Mutations in a minibinder against phosphopantetheine adenylyltransferase

The target is phosphopantetheine adenylyltransferase from Actinomycetota.

Target sequence: MGCTKGEEVRGYAHKRPTAPRQSGVSVTRVLYPGSFDPIHNGHLEIIATASRLFDEVIVAAMRNPQKGEPLFTLEERREMLEESVAPLGNVKVTMFASLVVDLAKEMEADFIVKGLRAVSDFESELQMAQMNHKISGVDTLFIPSASGNSFLASKLLREITRFGGDVTAMVPTAVAKRLQEKYRS

Starting minibinder: MRPRAEIKFFRDRGRYHVILRDADRRAVRYRVSRATFPAALEALVDWLDETGRDEDFEVSFSDGPDSRGGPSEVVDLEELREFRRIVRR

Structure prediction before any mutation:
């Protein structure tokens, strides 16, 4: 909607019809939500796969007050996420407390991405994806985990570390450092 | 849903213990004690490899054999094998 190069006041006193239309070259953006407390290599594998397949990836860490006490603060989780995904180049990190579908619309994400494990409750995940589609039109893509990077919930990684296990091979370097610091006296 | 066994890890007097219980009757199927967590995990996974049941596991960590554990997570045998591989190092 190009027009005279006047101030927008002249062209926009009423409805603003000049909103840009999407070009003929589309940019595909996907949203990968999770708690990431902390991010582990299974998460990073999914993020890396999405980074290769899509133009932009938004990794969205949720506030999760009803899923127990997080080990890391929201800012610590942001820092570990940003450090871990920086090499990929097309990944942004955000934090949210809204519904995932509302965030997906706000960020103009075309899809929600979720990882899938052999032990996942696929029926529940499918029902969630169908509900999100029904209420918002946002579709969900499932990416199965590779056998070489098993996913465990971040809580289990934290418990193994408390128990004296060394999980540094399961997490990015940024996370390994923070776990060691968190459990030092 | 596949049947679930319960795996509880705990540390007692400097040793690392694991107890595996059936989901249905909570009967102890296997228990072992080792000087390190990787050794206890290895013993458990080796035993599970030999028995070969098609099941999932609810894993928790606690302060003792009868005490309430921390949060639990569901895993399968392949994930336990990966843990054995990674934690051993």
């Amino acid at each position: 909607m190009g027009c005279t190069k006047g101030e927008e006041v002249r062209g926009y006193a009423h409805k603003r019809p000049t909103a840009p239309r999407q070009s003929g070259v589309s940019v595909t953006r996907v949203l990968y939500p999770g708690s990431f407390d902390p991010i582990h290599n299974g998460h990073l594998e999914i993020i890396a796969t999405a980074s290769r397949l899509f133009d932009e990836v938004i990794v969205a860490a949720m506030r999760n007050p009803q899923k127990g006490e997080p080990l890391f603060t929201l800012e610590e989780r942001r820092e570990m996420l940003e450090e871990s995904v920086a090499p990929l180049g097309n990944v942004k990190v955000t934090m949210f407390a809204s519904l995932v579908v509302d965030l997906a619309k706000e960020m103009e994400a075309d899809f929600i991405v979720k990882g899938l494990r052999a032990v996942s409750d696929f029926e529940s995940e499918l029902q969630m994806a169908q509900m999100n589609h029904k209420i918002s039109g946002v579709d969900t893509l499932f990416i199965p985990s590779a056998s070489g990077n098993s996913f465990l919930a971040s809580k289990l990684l934290r418990e193994i570390t408390r128990f004296g296990g060394d999980v540094t091979a399961m997490v990015p370097t940024a996370v390994a450092k923070r776990l060691q610091e968190k459990y030092r006296s | 849903m596949r049947p679930r066994a319960e795996i509880k890890f705990f540390r007692d007097r400097g040793r690392y213990h694991v107890i595996l219980r059936d989901a249905d009757r909570r009967a102890v199927r296997y228990r072992v004690s080792r000087a390190t967590f990787p050794a206890a995990l290895e013993a458990l996974v080796d035993w599970l490899d030999e028995t070969g049941r098609d099941e999932d596991f609810e894993v928790s960590f606690s302060d003792g054999p009868d005490s309430r554990g921390g949060p639990s997570e569901v895993v399968d045998l392949e994930e336990l094998r990966e843990f054995r591989r990674i934690v051993r190092r």

All structures and effects on binding described here are computed predictions, not laboratory measurements.

Step 1 mutates binder Glu73 to Gln and Val75 to Arg, a pair predicted to be damaging. In the starting design, these fifth-strand residues lie against the target, Glu73 at Ala153 and Leu156, and Val75 at Leu152. The variant cannot be placed reliably. A long, charged arginine may suit this nonpolar patch poorly, but neither mutation is tested alone.

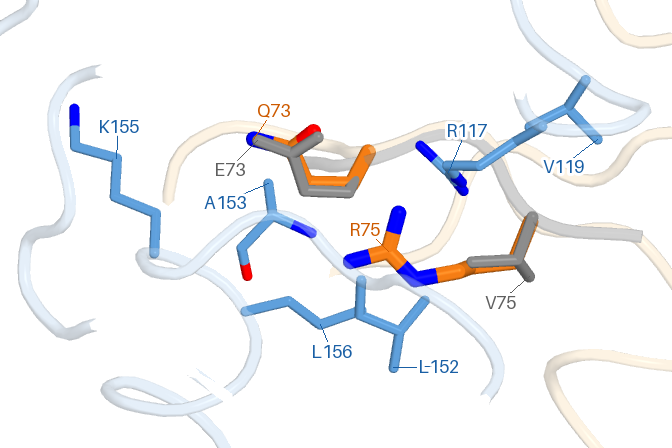
Glu73 to Gln and Val75 to Arg laid onto the earlier pose, with old side chains gray, new ones orange and target residues, including Leu152, Ala153 and Leu156, blue. Only one of the repeated predictions is pictured each time, with dashes for its possible hydrogen bonds; the text goes by what most predictions agree on, which may be fewer bonds.

Step 2 changes binder Glu79 to Ser and is predicted to be tolerated, without gain. This second-helix position trades a salt bridge with target Arg117 for contact with target Phe151, which binder Glu82 and Ile86 now also reach. Binder Val74 loses its backbone hydrogen bond to Arg117, and contacts with target Val119 and Leu152 thin out. Gains and losses may cancel, and the starting design remains the running best.

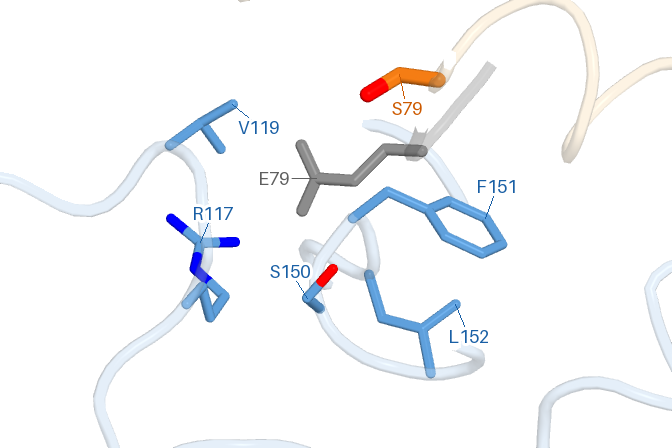
Glu79 to Ser, near target Arg117 and Phe151.

Step 3 combines binder Phe61 to Val with Glu79 to Tyr, and the result is expected to be a weaker binder. Phe61, in the fourth strand, originally meets target Leu156, Glu159, Ile160 and Phe163. Valine probably covers less of this helical surface, while tyrosine cannot keep the salt bridge to target Arg117. The variant's placement is uncertain, and either mutation could be responsible.

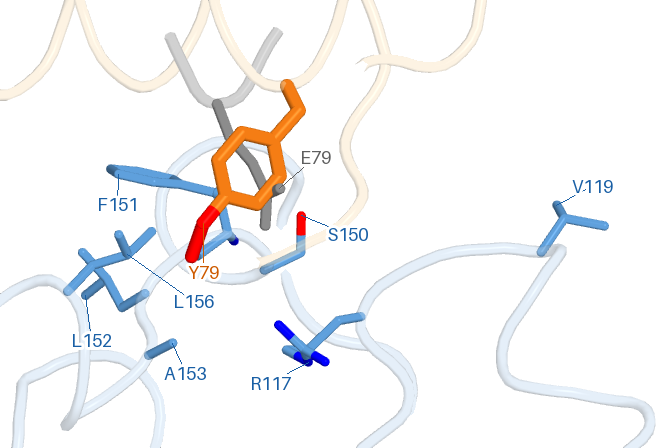
Glu79 to Tyr, near target Arg117, Phe151 and Leu152.

In step 4, binder Arg11 to Val is predicted to be harmless but no improvement. The first-strand arginine only grazes target Phe163, whereas valine rests against it, and binder Glu73 gains salt bridges to target Arg117 and Lys155. These added contacts do not explain the unchanged outcome. Arg11 is retained.

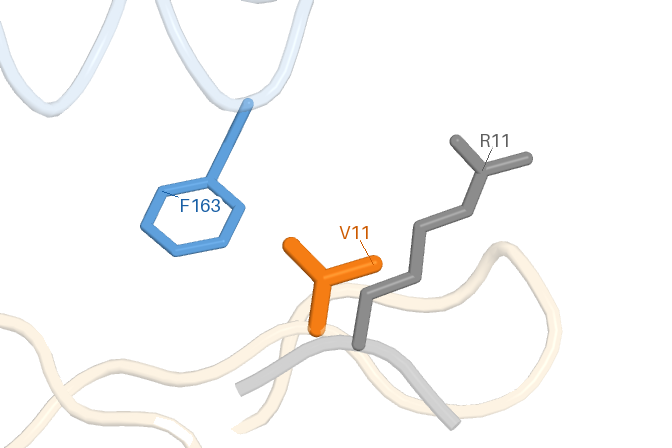
Arg11 to Val, beside target Phe163.

Step 5, binder Phe61 to Trp, is predicted to be harmful. The phenylalanine's fit against target Leu156, Glu159, Ile160 and Phe163 gives way to an ill-defined complex. Aromatic character alone thus appears insufficient, and the larger indole may not fit the space available.

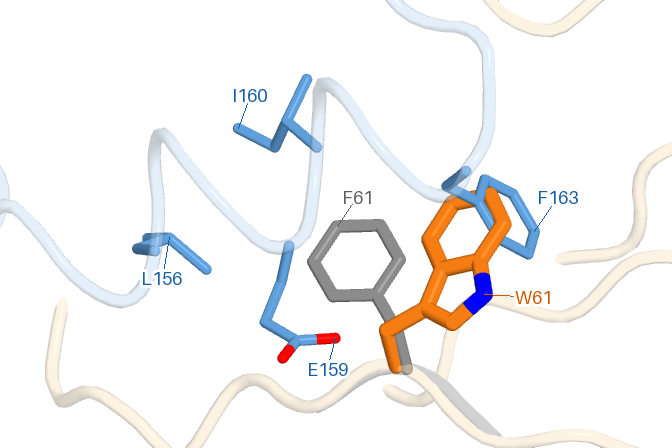
Phe61 to Trp laid onto the earlier pose, with target Leu156, Glu159, Ile160 and Phe163.

Step 6 replaces binder Val74 with Asp, and a weaker binder is expected. The fifth-strand valine touches target Val119 and hydrogen-bonds through its backbone to target Arg117. No dependable arrangement emerges for aspartate. Despite the nearby arginine, a carboxylate may be costly beside the nonpolar Val119, and aspartate is also generally a poor strand former.

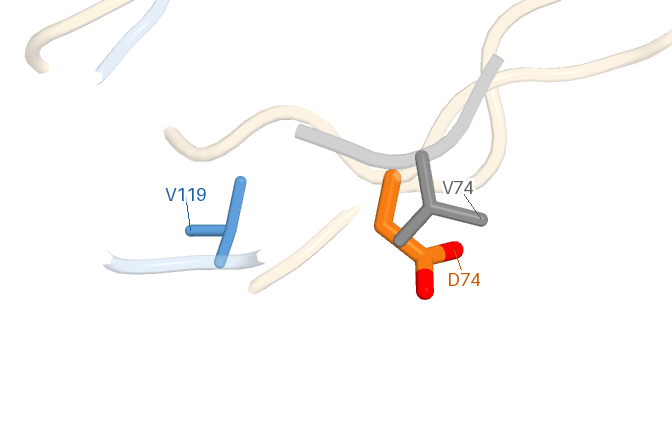
Val74 to Asp, beside target Val119.

Binder Val59 to Met and Phe61 to Tyr, paired in step 7, are predicted to be damaging. Both original fourth-strand residues contact target Leu156, with Phe61 extending to Glu159, Ile160 and Phe163. The variant's contacts are unresolved. Methionine could crowd the site, or tyrosine could bury a hydroxyl without a partner.

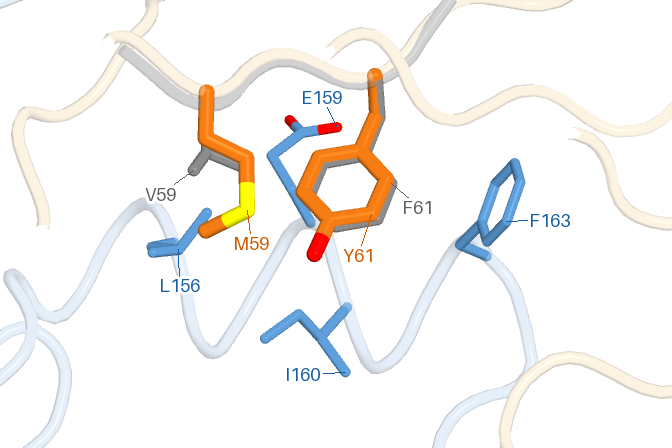
Val59 to Met and Phe61 to Tyr laid onto the earlier pose, with target Leu156, Ile160 and Phe163.

Step 8 mutates binder Phe83 to Asn, which is predicted to be harmful. From the second helix, Phe83 reaches a hydrophobic cluster of target Leu152, Leu156, Leu157, Ile160 and Met170. The variant lacks a clear binding mode, plausibly because a small polar amide cannot replace the ring among these side chains.

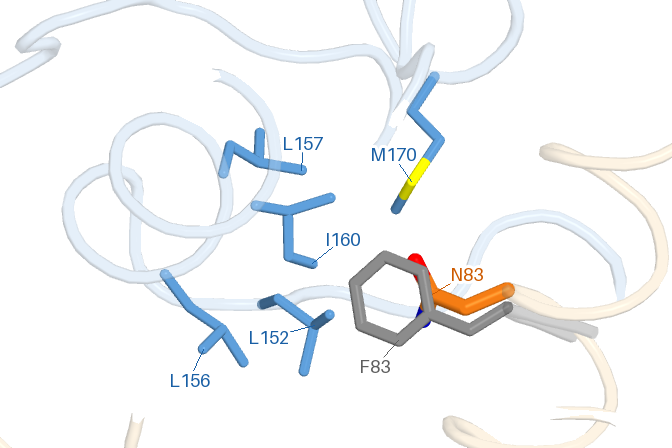
Phe83 to Asn laid onto the earlier pose, with target Leu156, Ile160 and Met170.

With binder Phe9 to Trp and Glu79 to Asn, the step 9 variant is expected to be a weaker binder. Phe9, in the first strand, originally contacts target Phe163, and Glu79 pairs with target Arg117. The new contacts cannot be assigned. Since serine is tolerated at position 79, suspicion falls on the bulkier tryptophan, though it is not isolated. The starting design is still the running best.

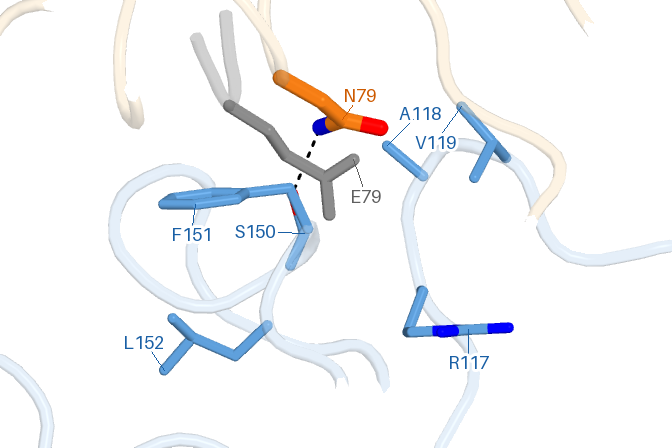
Glu79 to Asn, near target Arg117 and Phe151.

Step 10, binder Tyr16 to Leu, is predicted to be advantageous. Both side chains meet target Phe163 from the second strand, but with leucine present, binder Arg11 hydrogen-bonds to the Phe163 backbone. Binder Glu82 and Ile86 also gain target Phe151, while binder Phe83 leaves target Leu152. The smaller side chain may let the binder settle differently around Phe163. This variant becomes the running best.

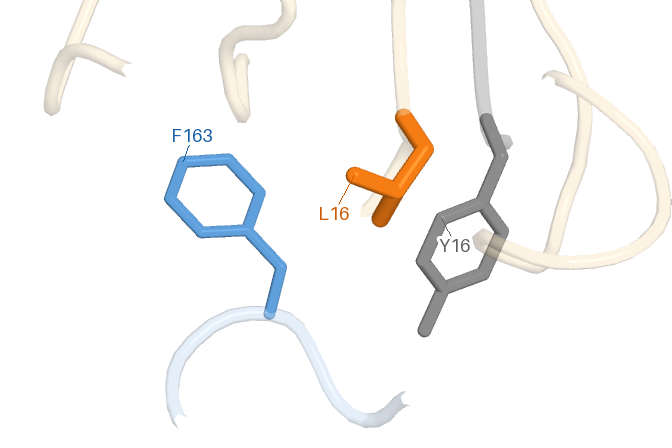
Tyr16 to Leu, beside target Phe163.

Step 11 changes binder Phe9 to Arg and is predicted to be severely damaging. In the running best, Phe9 only brushes target Phe163, yet the variant has no reliable position on the target. So slight a contact does not explain the loss. The ring may instead support the binder's fold or neighbouring interface residues.

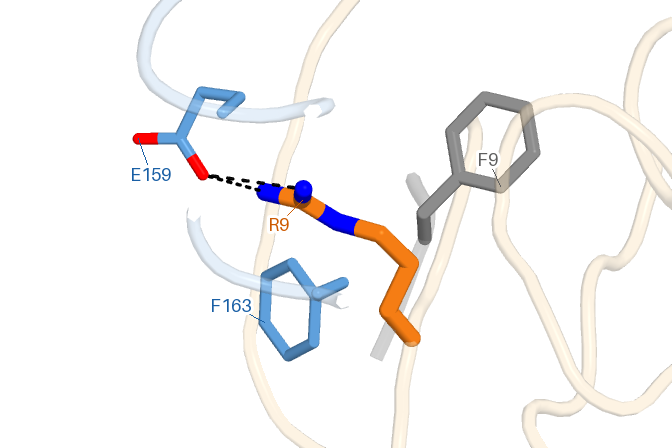
Phe9 to Arg, near target Glu159 and Phe163.

Step 12 pairs binder Phe9 to Arg with Ser72 to Ala, and a much weaker binder is expected. Ser72 lies in a loop without persistent target contact, and the complex is again poorly defined. Arg9 alone suffices for a large loss, which the alanine does not rescue.

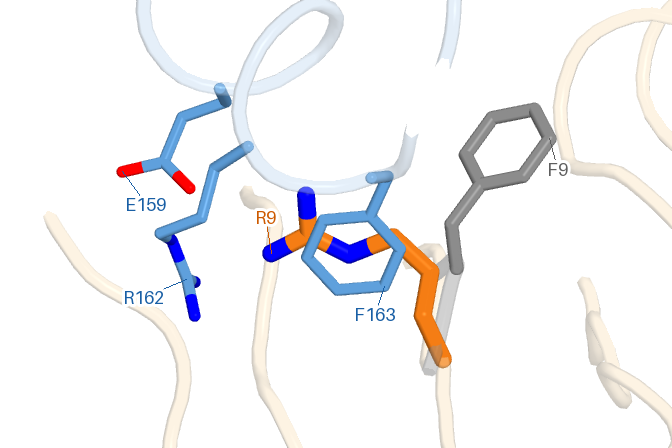
Phe9 to Arg laid onto the earlier pose, with target Glu159, Arg162 and Phe163.

In step 13, binder Ser67 to Ala and Ile86 to Leu are together predicted to be helpful. Loop position 67 makes no lasting target contact in either form, and Leu86, in the second helix, keeps isoleucine's contacts with target Phe151 and Met170. Just beyond it, binder Val87 now meets target Gly165, and binder Arg88 forms a backbone-to-backbone hydrogen bond with target Asp166. Leucine, which favors helices, may reposition this tail, although the credit cannot be divided. Both mutations join Leu16 in the running best.

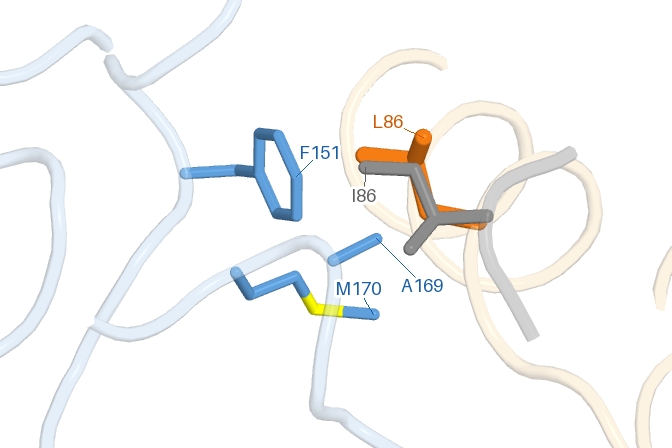
Ile86 to Leu, with target Phe151, Ala169 and Met170.

Step 14 introduces binder Phe9 to Tyr and Phe61 to Leu, a combination predicted to be very harmful. Beforehand, Phe9 skims target Phe163 and Phe61 lies against target Glu159, Ile160 and Phe163. Afterwards, the docking is uncertain. Losing the flat ring at position 61 or adding a hydroxyl at position 9 could each disturb the fit.

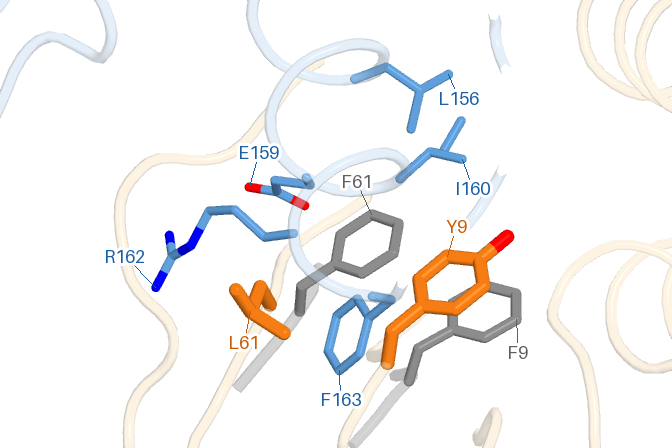
Phe9 to Tyr and Phe61 to Leu, near target Glu159, Ile160 and Phe163.

Binder Phe37 to Gln, in step 15, is predicted to be strongly damaging. Phe37 projects from the first helix onto target Ile160 and Phe163, the same patch that binder Phe61 covers. Glutamine yields no trustworthy complex, consistent with a need for nonpolar surface here.

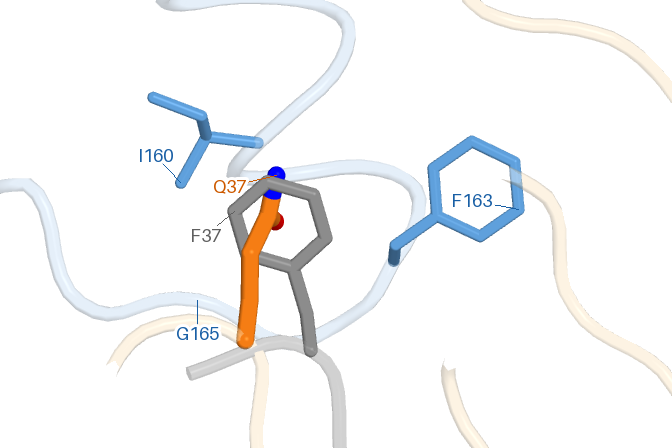
Phe37 to Gln, with target Ile160, Phe163 and Gly165.

Step 16 mutates binder Phe9 to Leu and Val75 to Ala, and the variant is expected to be a far weaker binder. The original residues make only glancing contact with target Phe163 and Leu156, respectively, and the variant cannot be located with confidence. The contacts explain little, but the smaller side chains might loosen the binder's own packing.

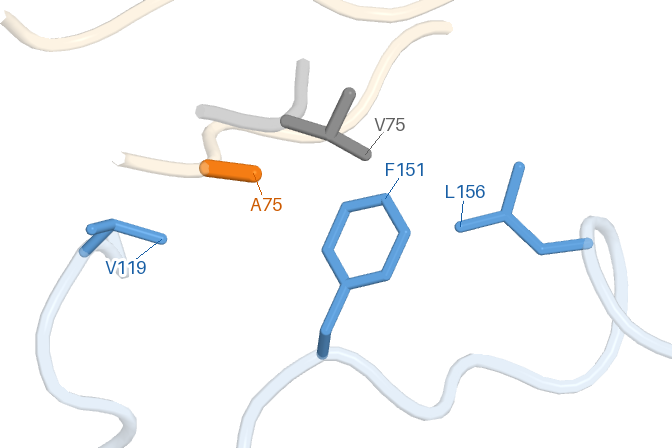
Val75 to Ala, near target Val119, Phe151 and Leu156.

Step 17 changes binder Glu79 to Asn and Glu82 to Asn, which is predicted to be advantageous. Both second-helix positions keep their contact with target Phe151, while target Arg117 loses its salt bridge to position 79 and its hydrogen bond to binder Val74. Elsewhere, binder Arg11 gains a hydrogen bond to the backbone of target Arg162, and binder Phe37 reaches target Gly165. Neutral amides may suit the Phe151 ring better than carboxylates, though neither mutation is isolated. Both enter the running best.

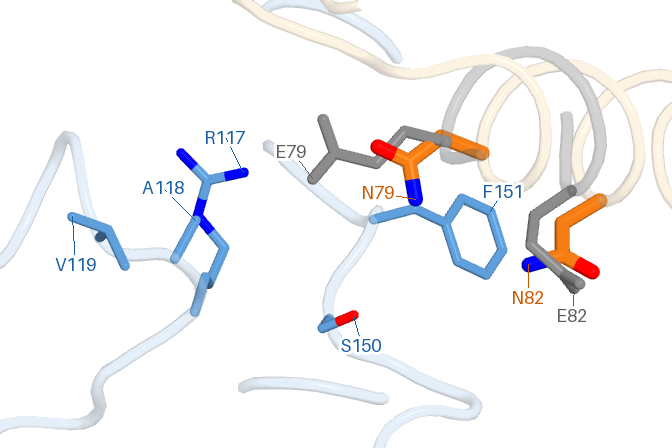
Glu79 to Asn and Glu82 to Asn, near target Arg117, Ser150 and Phe151.

Step 18, binder Phe61 to Val, is predicted to be highly damaging. The ring's contacts with target Glu159, Ile160 and Phe163 are replaced by no well-defined interface. Tested alone here, the short, branched valine appears unable to fill the ring's place, and Phe61 is retained.

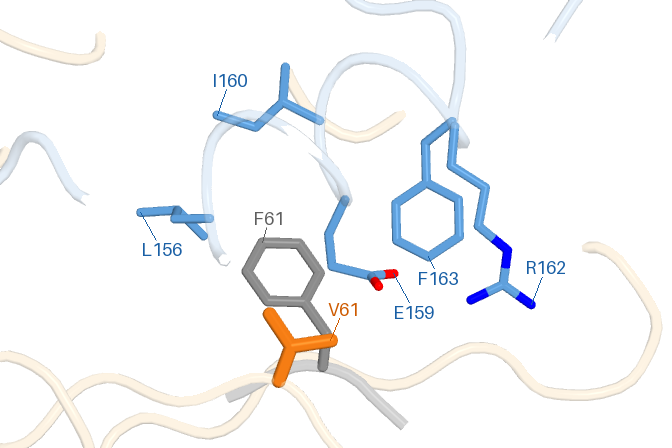
Phe61 to Val, with target Glu159, Ile160 and Phe163.

The best design overall comes from step 17 and carries Tyr16 to Leu, Ser67 to Ala, Glu79 to Asn, Glu82 to Asn and Ile86 to Leu. It is expected to be a much stronger binder than the starting design, and its interface is predicted with confidence.

Final minibinder: MRPRAEIKFFRDRGRLHVILRDADRRAVRYRVSRATFPAALEALVDWLDETGRDEDFEVSFSDGPDARGGPSEVVDLENLRNFRRLVRR

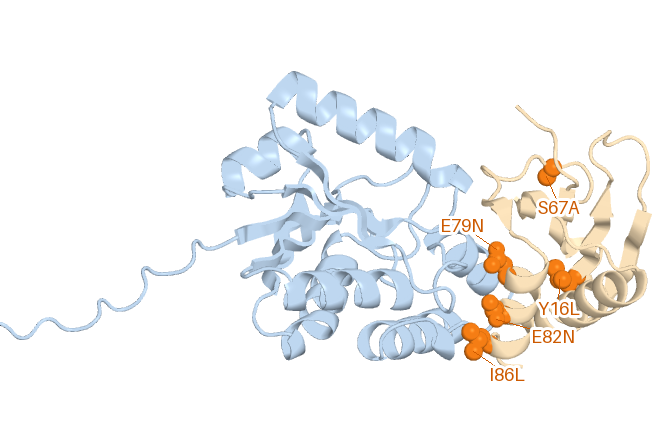
The final complex, with the target pale blue, the binder pale orange and side chains that differ from the start as orange spheres.

The predictions favor a binder that covers target Leu156, Ile160, Phe163 and Met170 with well-fitted hydrophobic side chains. Binder Phe37, Phe61 and Phe83 carry this interface, flanked by leucines at positions 16 and 86. Beside target Phe151, the neutral pair Asn79 and Asn82 is preferred to two glutamates, and the salt bridge to target Arg117 appears dispensable. Polar contacts line the modelled rim: binder Arg11 bonds to the backbone of target Arg162 and Phe163, binder Asp63 pairs with Arg162, and the backbones of binder Pro71 and Arg88 bond to target Lys155 and Asp166, respectively.

The predictions disfavor polar amides at binder positions 37 and 83, aspartate at 74, and either a larger ring or a short side chain at 61. They also favor keeping binder Phe9 and Val75 despite their slight target contact, although among the mutations at those sites only Phe9 to Arg is tested alone.